The binder covers a largely β-strand surface of its target, an LpdD-like chaperone-like domain-containing protein from Clostridia. Aromatic and aliphatic side chains lie across this surface, with lysines near one edge. The binder, a 63-residue miniprotein, meets it with two helices and the loop between them. All structures and binding outcomes described here come from computation, not from experiment.

Target sequence: MSANNTFFIKVGQDKYTIYAVVTVSGCGINVYIGGGEKPHIGTVAISQPRLSLKGDGNISCTTSVFNLLGHKDDYIAVPVAEDLCKKTNQTVVVSAGVHIENAAQEDIEKIKMLAEELNKKIAEKLSYS

Starting binder: SRSISLEELLEFQKEGYEIAKENFRNGNMEFEDENEEDDSEEIMEAIKAVKQAVALVAELAKQ

Structure prediction before any mutation:
Amino acid sequence: MSANNTFFIKVGQDKYTIYAVVTVSGCGINVYIGGGEKPHIGTVAISQPRLSLKGDGNISCTTSVFNLLGHKDDYIAVPVAEDLCKKTNQTVVVSAGVHIENAAQEDIEKIKMLAEELNKKIAEKLSYS
Amino acid sequence: SRSISLEELLEFQKEGYEIAKENFRNGNMEFEDENEEDDSEEIMEAIKAVKQAVALVAELAKQ
Repeated sequence: MSANNTFFIKVGQDKYTIYAVVTVSGCGINVYIGGGEKPHIGTVAISQPRLSLKGDGNISCTTSVFNLLGHKDDYIAVPVAEDLCKKTNQTVVVSAGVHIENAAQEDIEKIKMLAEELNKKIAEKLSYS
Repeated sequence: SRSISLEELLEFQKEGYEIAKENFRNGNMEFEDENEEDDSEEIMEAIKAVKQAVALVAELAKQ
């Protein structure tokens, strides 16, 4: 894997389009997730790997969450940060801001499902790179 | 300890922002196979959002 790679991944369509800009460096992985009708800044989550106290080789991650400007994009940012941290054993920072005007619960559930699809594609890309 | 400071978070965000910005300007980004190369508007908006997030974290770190 070359140093300082950047990937772009997009899923969904129309107002349910979300995307990630993923940057890999020697210090860790930065993931920027945007989309919906008007991208914004909602949540920053950072997950850091820690040694298992059991000595069994399992990776645990510690996650810190910052919800910015009263937005609640942690349902996107936190699962992605934790999953990628566990899979890569690297520090992962996820900045997420997905905006749908007057979002109903079903809009939120659809975005949540698309974020899971996006994360799967990110993880696949990281494993082959 | 295991907690990250705001300063450590800021350093990670700044590095990521600068790398993404440089790769975008130089055309050194990788895309998923079926994605079109005309995603530049979304990438630009994502980079702008990251810059705003860095600025907000920097303000929090000053307090």

Each variant is compared with the baseline, the best design up to that point. Changes always refer to binder residues.

## Variant 1: position 49

Ala49Leu enlarges a second-helix residue that only grazes target Ile41. As modeled, the change appears to leave binding unaffected, and it is not kept. Leucine reaches target Pro39, while binder Glu15 loses contact with target Cys27, so gains and losses may cancel.

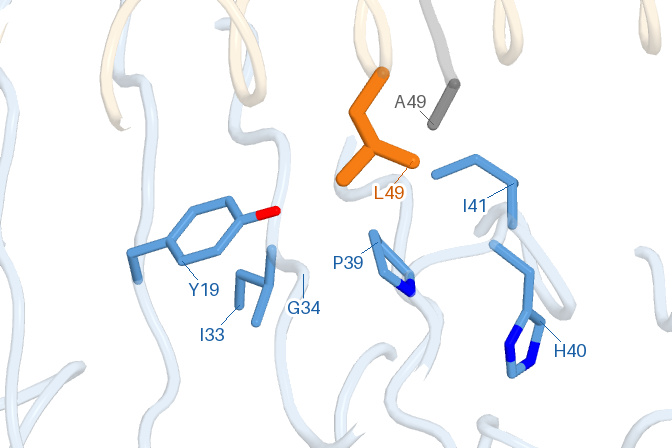
Ala49Leu near target Pro39 and Ile41, with the old side chain gray, the new one orange and target residues blue. Only one of the repeated predictions is pictured each time, with dashes for its possible hydrogen bonds; only those that persist from model to model count as bonds in the text.

## Variant 2: position 32

Glu32Gln neutralizes a loop residue that forms a salt bridge with target Lys121. Binding is expected to be unchanged, and the baseline stands. Glutamine lies against target Ile9 and hydrogen-bonds, backbone to backbone, with target Phe8, which may make up for the lost ion pair.

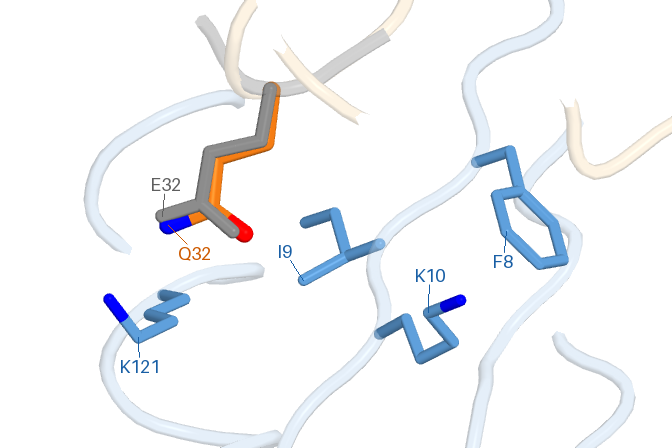
Glu32Gln beside target Phe8, Ile9 and Lys121.

## Variant 3: positions 6, 30 and 32

Leu6Val/Glu30Val/Glu32Ser shortens the residues touching target Phe66, Phe7 and Lys121, respectively. The predicted effect on binding is null, so none is retained. The valines preserve the old contacts, including the backbone hydrogen bonds from position 30 to target Thr6 and Phe8, and serine behaves like the earlier glutamine. Backbone pairing in this loop seems to tolerate varied side chains.

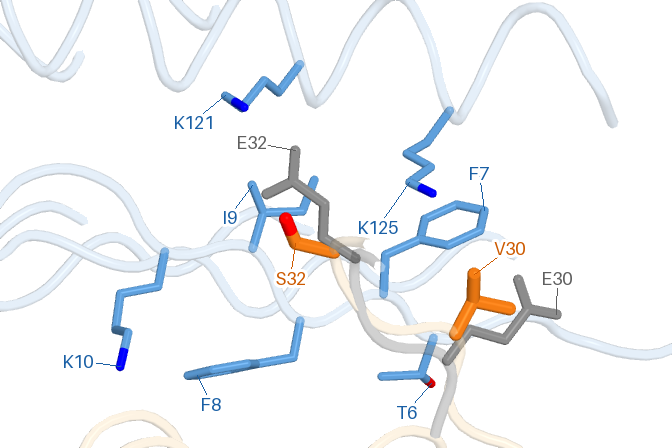
Glu30Val and Glu32Ser along target Thr6, Phe7, Phe8 and Ile9.

## Variant 4: positions 30, 39 and 45

Glu30Gln/Asp39Thr/Glu45Arg removes three negative charges. Glu30 pairs with the target strand, Asp39 touches target Phe8 and forms a salt bridge with Lys10, and Glu45 has no lasting contact. In silico the variant looks like an even trade and is set aside. Gln30 maintains the pairing, while Thr39 and Arg45 hold no stable contact. The Asp39 salt bridge appears dispensable in this combination.

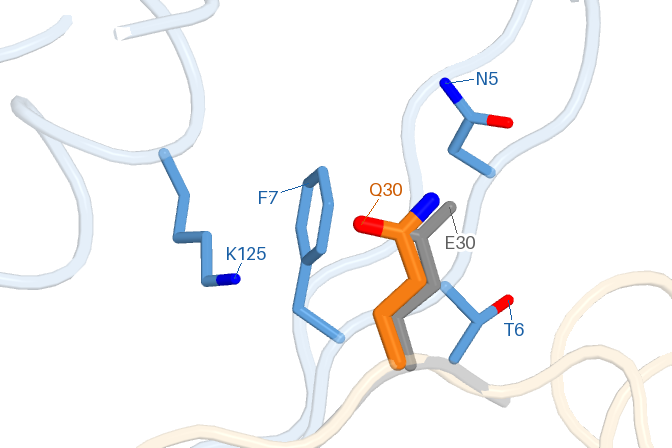
Glu30Gln next to target Thr6 and Phe7.

## Variant 5: position 2

Arg2His replaces an N-terminal residue with no persistent target contact. Following the change, the complex is predicted to be equally stable, and arginine stays. Histidine merely brushes target Gln48, Arg50 and Thr62, probably too lightly to matter.

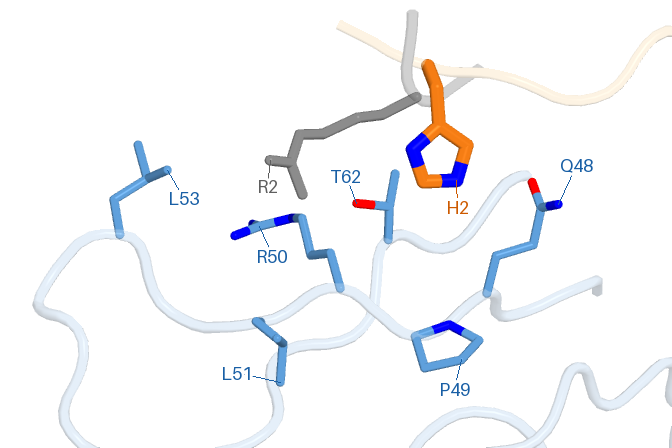
Arg2His near target Gln48, Arg50 and Thr62.

## Variant 6: positions 13 and 42

Gln13Ile/Glu42Leu alters both helices. Gln13 skims target Asn30, Val44, Val93 and Ser95, and Glu42 forms a salt bridge with target Lys10. In the model, the pair greatly enhances binding, and this becomes the baseline. Ile13 rests on target Val93, and Leu42 lies against target Phe8 and Tyr19. Covering these nonpolar surfaces plausibly repays more than an exposed ion pair, although neither change is tested alone.

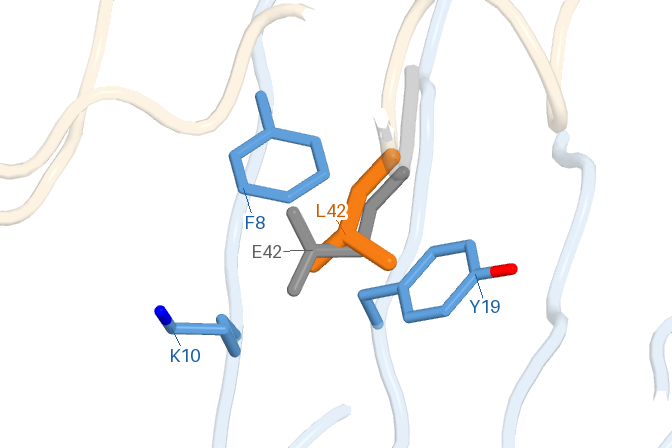
Glu42Leu among target Phe8, Lys10 and Tyr19.

## Variant 7: positions 13, 46 and 50

Ile13Asn/Ala46Ser/Val50Ile changes the residue on target Val93 and two that touch target Tyr32. The expectation is that binding stays the same, and the baseline is kept. Ser46 and Ile50 still meet Tyr32, but Asn13 has only glancing contacts, and binder Phe12 loses its backbone hydrogen bond to target Asn30. This tolerance hints that Leu42 supplies much of the preceding gain, though compensation among the three changes is possible.

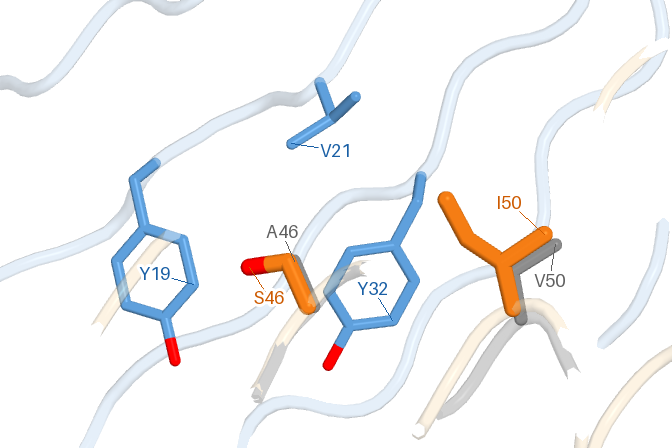
Ala46Ser and Val50Ile near target Tyr19, Val21 and Tyr32.

## Variant 8: positions 12, 13 and 20

Phe12Thr/Ile13His/Ala20Tyr remodels the first helix. Phe12 spans target Cys27 through Asn30 as well as Thr91 and Val93, Ile13 touches Val93, and Ala20 lightly meets target Thr6, Val21 and Thr23. The computed effect on binding is strongly unfavorable, and the variant is dropped. No reliable bound arrangement emerges, so new contacts cannot be assigned. Loss of the broad aromatic contact is a likely cause, but histidine or the bulky tyrosine could also be responsible.

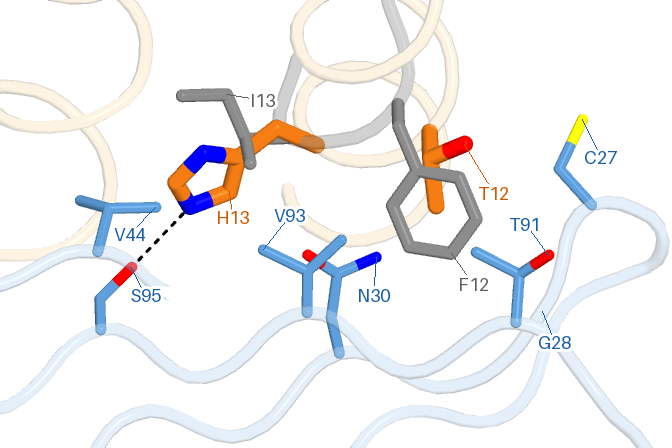
Phe12Thr and Ile13His with target Cys27, Asn30, Thr91 and Val93.

## Variant 9: position 49

Ala49Leu is now made in a baseline where alanine contacts target Tyr32 and Ile41. Checked computationally, it looks like a weaker binder and is discarded. Leucine meets target Pro39, His40 and Ile41, but both it and binder Ala46 lose Tyr32, which instead hydrogen-bonds to the backbone of binder Ile13 and Tyr17. The larger residue may disturb packing around this tyrosine, a contact that Ala49 lacked in the starting design.

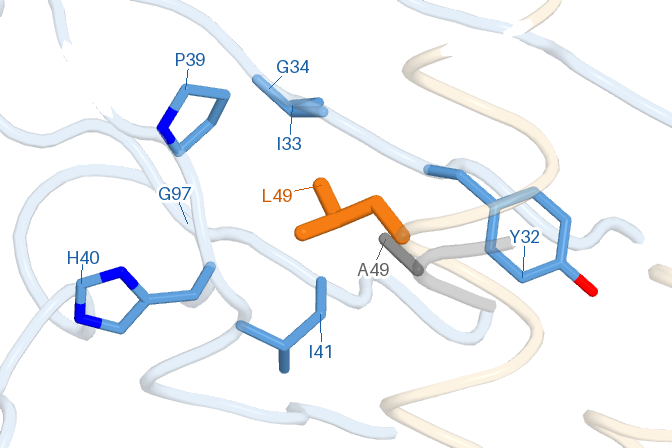
Ala49Leu among target Tyr32, Pro39, His40 and Ile41.

## Variant 10: positions 31 and 43

Phe31Trp/Ile43Phe enlarges two residues that lean on target Phe8. The resulting complex is predicted to be about as stable, so the baseline holds. Both rings contact Phe8, and Phe43 also reaches target Val21, while binder Ala49 shifts from target Tyr32 toward His40. The site apparently accepts extra bulk without rewarding it.

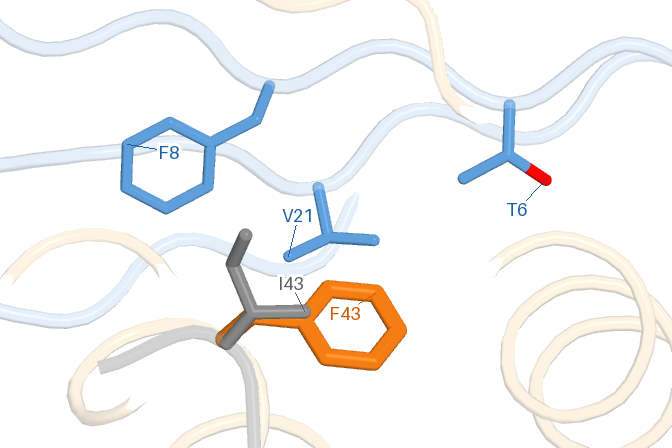
Ile43Phe beside target Phe8 and Val21.

## Variant 11: positions 9, 23 and 32

Leu9Phe/Asn23Gly/Glu32Met affects three regions. Leu9 nestles among target Val44, Ile46, Phe66 and Val93, Asn23 hydrogen-bonds to target Thr6, and Glu32 pairs with target Lys121. As modeled, the combination severely impairs binding and is not adopted. Phe9 keeps the same neighbors, Gly23 loses hold of the target, and Met32 gives up the salt bridge while touching target Phe7, Ile9 and Lys125. Earlier variants tolerate losing that bridge, so suspicion falls on crowding by phenylalanine or on glycine, which removes a hydrogen bond and tends to destabilize helices.

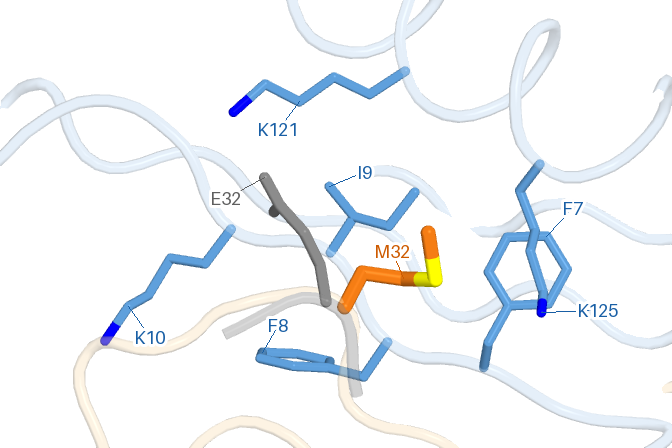
Glu32Met near target Phe7, Ile9, Lys121 and Lys125.

## Variant 12: position 30

Glu30Ile replaces a residue that pairs with the target strand, touches target Phe7 and, in this baseline, forms a salt bridge with target Lys125. The change is expected to strengthen binding, and it joins the baseline. Isoleucine retains the pairing and the Phe7 contact and adds target Asn5, while binder Asn23 regains a hydrogen bond to the backbone of target Asn4. Its β-branched shape suits an extended backbone, but so does that of valine, which brought no gain in variant 3. The extra reach to Asn5 may be the difference.

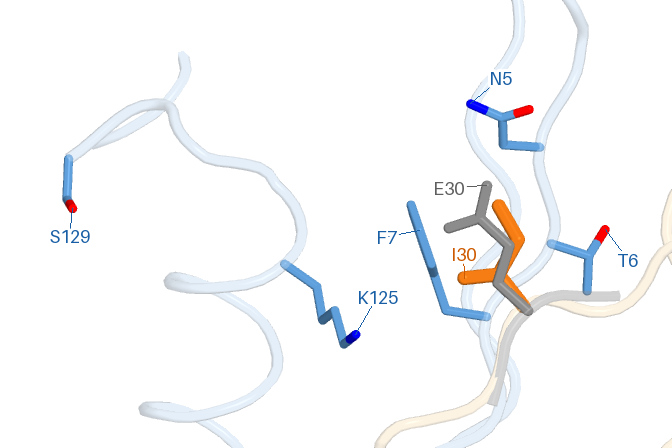
Glu30Ile with target Asn5, Thr6, Phe7 and Lys125.

## Variant 13: positions 6 and 43

Leu6Ile/Ile43Leu swaps isomers at residues touching target Phe66 and Phe8, respectively. The predicted effect on binding is unfavorable, and both are left behind. Each new residue keeps the same partner, so the contacts do not explain the decline.

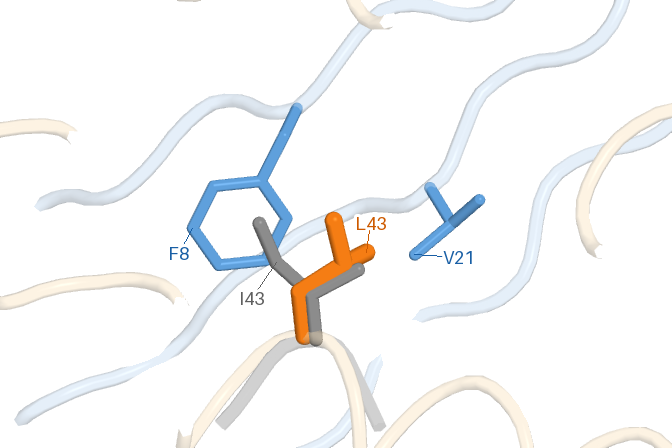
Ile43Leu near target Phe8 and Val21.

## Variant 14: position 49

Ala49Leu is applied to the baseline carrying Ile30, where alanine still touches target Tyr32 and Ile41. In silico it looks like a step down for binding, and alanine remains. Leucine contacts target Tyr19, Pro39, His40 and Ile41, but Tyr32 again trades binder positions 46 and 49 for hydrogen bonds to the first helix. The repetition supports the idea that leucine upsets a favorable fit.

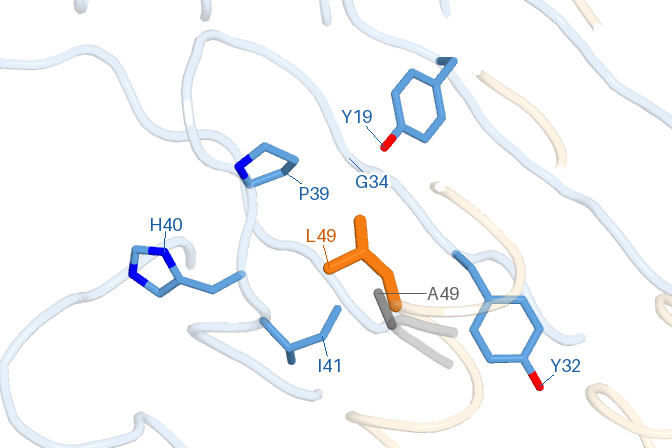
Ala49Leu among target Tyr19, Tyr32, Pro39 and Ile41.

## Variant 15: positions 28, 52 and 56

Asn28Lys/Gln52Lys/Leu56Ile changes a residue grazing target Thr6, one with no regular contact, and one resting on target Leu68. Following these changes, the complex is predicted to be more stable, and all three enter the baseline. Ile56 covers both target Leu68 and Leu69, the lysines only skim target Thr6 and Ile41, and binder Glu37 gains a salt bridge with target Lys10. Better nonpolar packing or a more balanced charge on this acidic binder could contribute, but the effects are not separated.

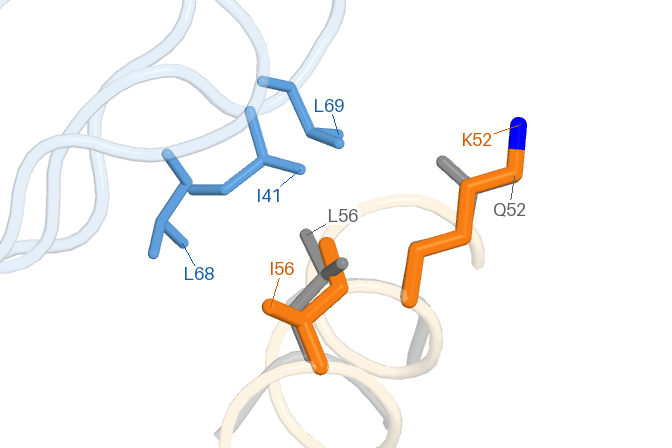
Leu56Ile and Gln52Lys near target Ile41, Leu68 and Leu69.

## Variant 16: positions 19, 30 and 39

Ile19Leu/Ile30Val/Asp39Ser alters residues that contact target Asn4 and Thr23, Asn5 and Phe7, and Phe8 and Lys10, respectively. Binding is expected to weaken sharply, and the baseline is retained. Leu19 keeps its partners, Val30 no longer reaches Asn5, and target Lys10 loses its salt bridges to both position 39 and binder Glu37. The hydrogen bond from binder Asn23 to target Asn4 also disappears. Similar changes at 30 and 39 were tolerated earlier, so the cost may arise from accumulated losses, or from Leu19.

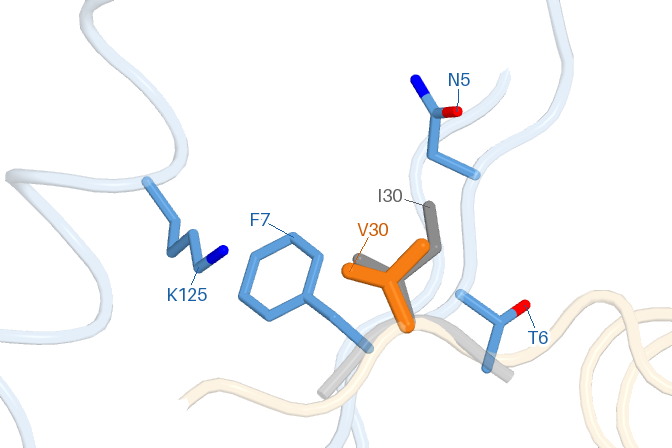
Ile30Val beside target Asn5, Thr6 and Phe7.

## What the target favors

The best design overall is variant 15, which carries Gln13Ile/Asn28Lys/Glu30Ile/Glu42Leu/Gln52Lys/Leu56Ile. It has a confidently modeled interface and is predicted to bind far better than the starting design.

Final binder: SRSISLEELLEFIKEGYEIAKENFRNGKMIFEDENEEDDSELIMEAIKAVKKAVAIVAELAKQ

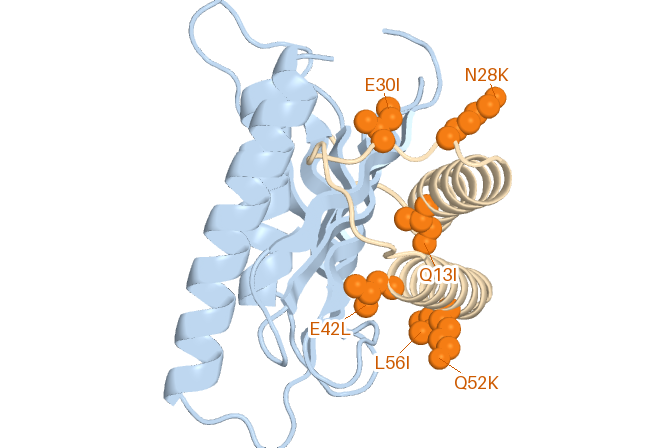
The final complex, with the target pale blue, the binder pale orange and side chains that differ from the start shown as orange spheres.

The predictions favor nonpolar coverage of the target's strands. On the binder's first helix, this means Leu6 and Leu9 around target Phe66, Phe12 across the patch from target Cys27 to Val93, and Ile13 on Val93, although position 13 seems tolerant. On the second, it means Leu42 against target Phe8 and Tyr19, Ile43 on Phe8, a small Ala49 beside target Tyr32, and Ile56 over target Leu68 and Leu69.

Along the edge at target Thr6 to Phe8, the models favor backbone pairing with isoleucine at binder position 30, supported by hydrogen bonds from binder Asn23. Individual salt bridges often appear expendable, though acidic loop residues near target Lys10 may be worth keeping.

The clearest change to avoid is leucine at position 49. The predictions also caution against shrinking Phe12, enlarging Leu9 or Ala20, placing glycine at 23, and treating leucine and isoleucine as interchangeable, although each of these warnings rests on variants with several changes.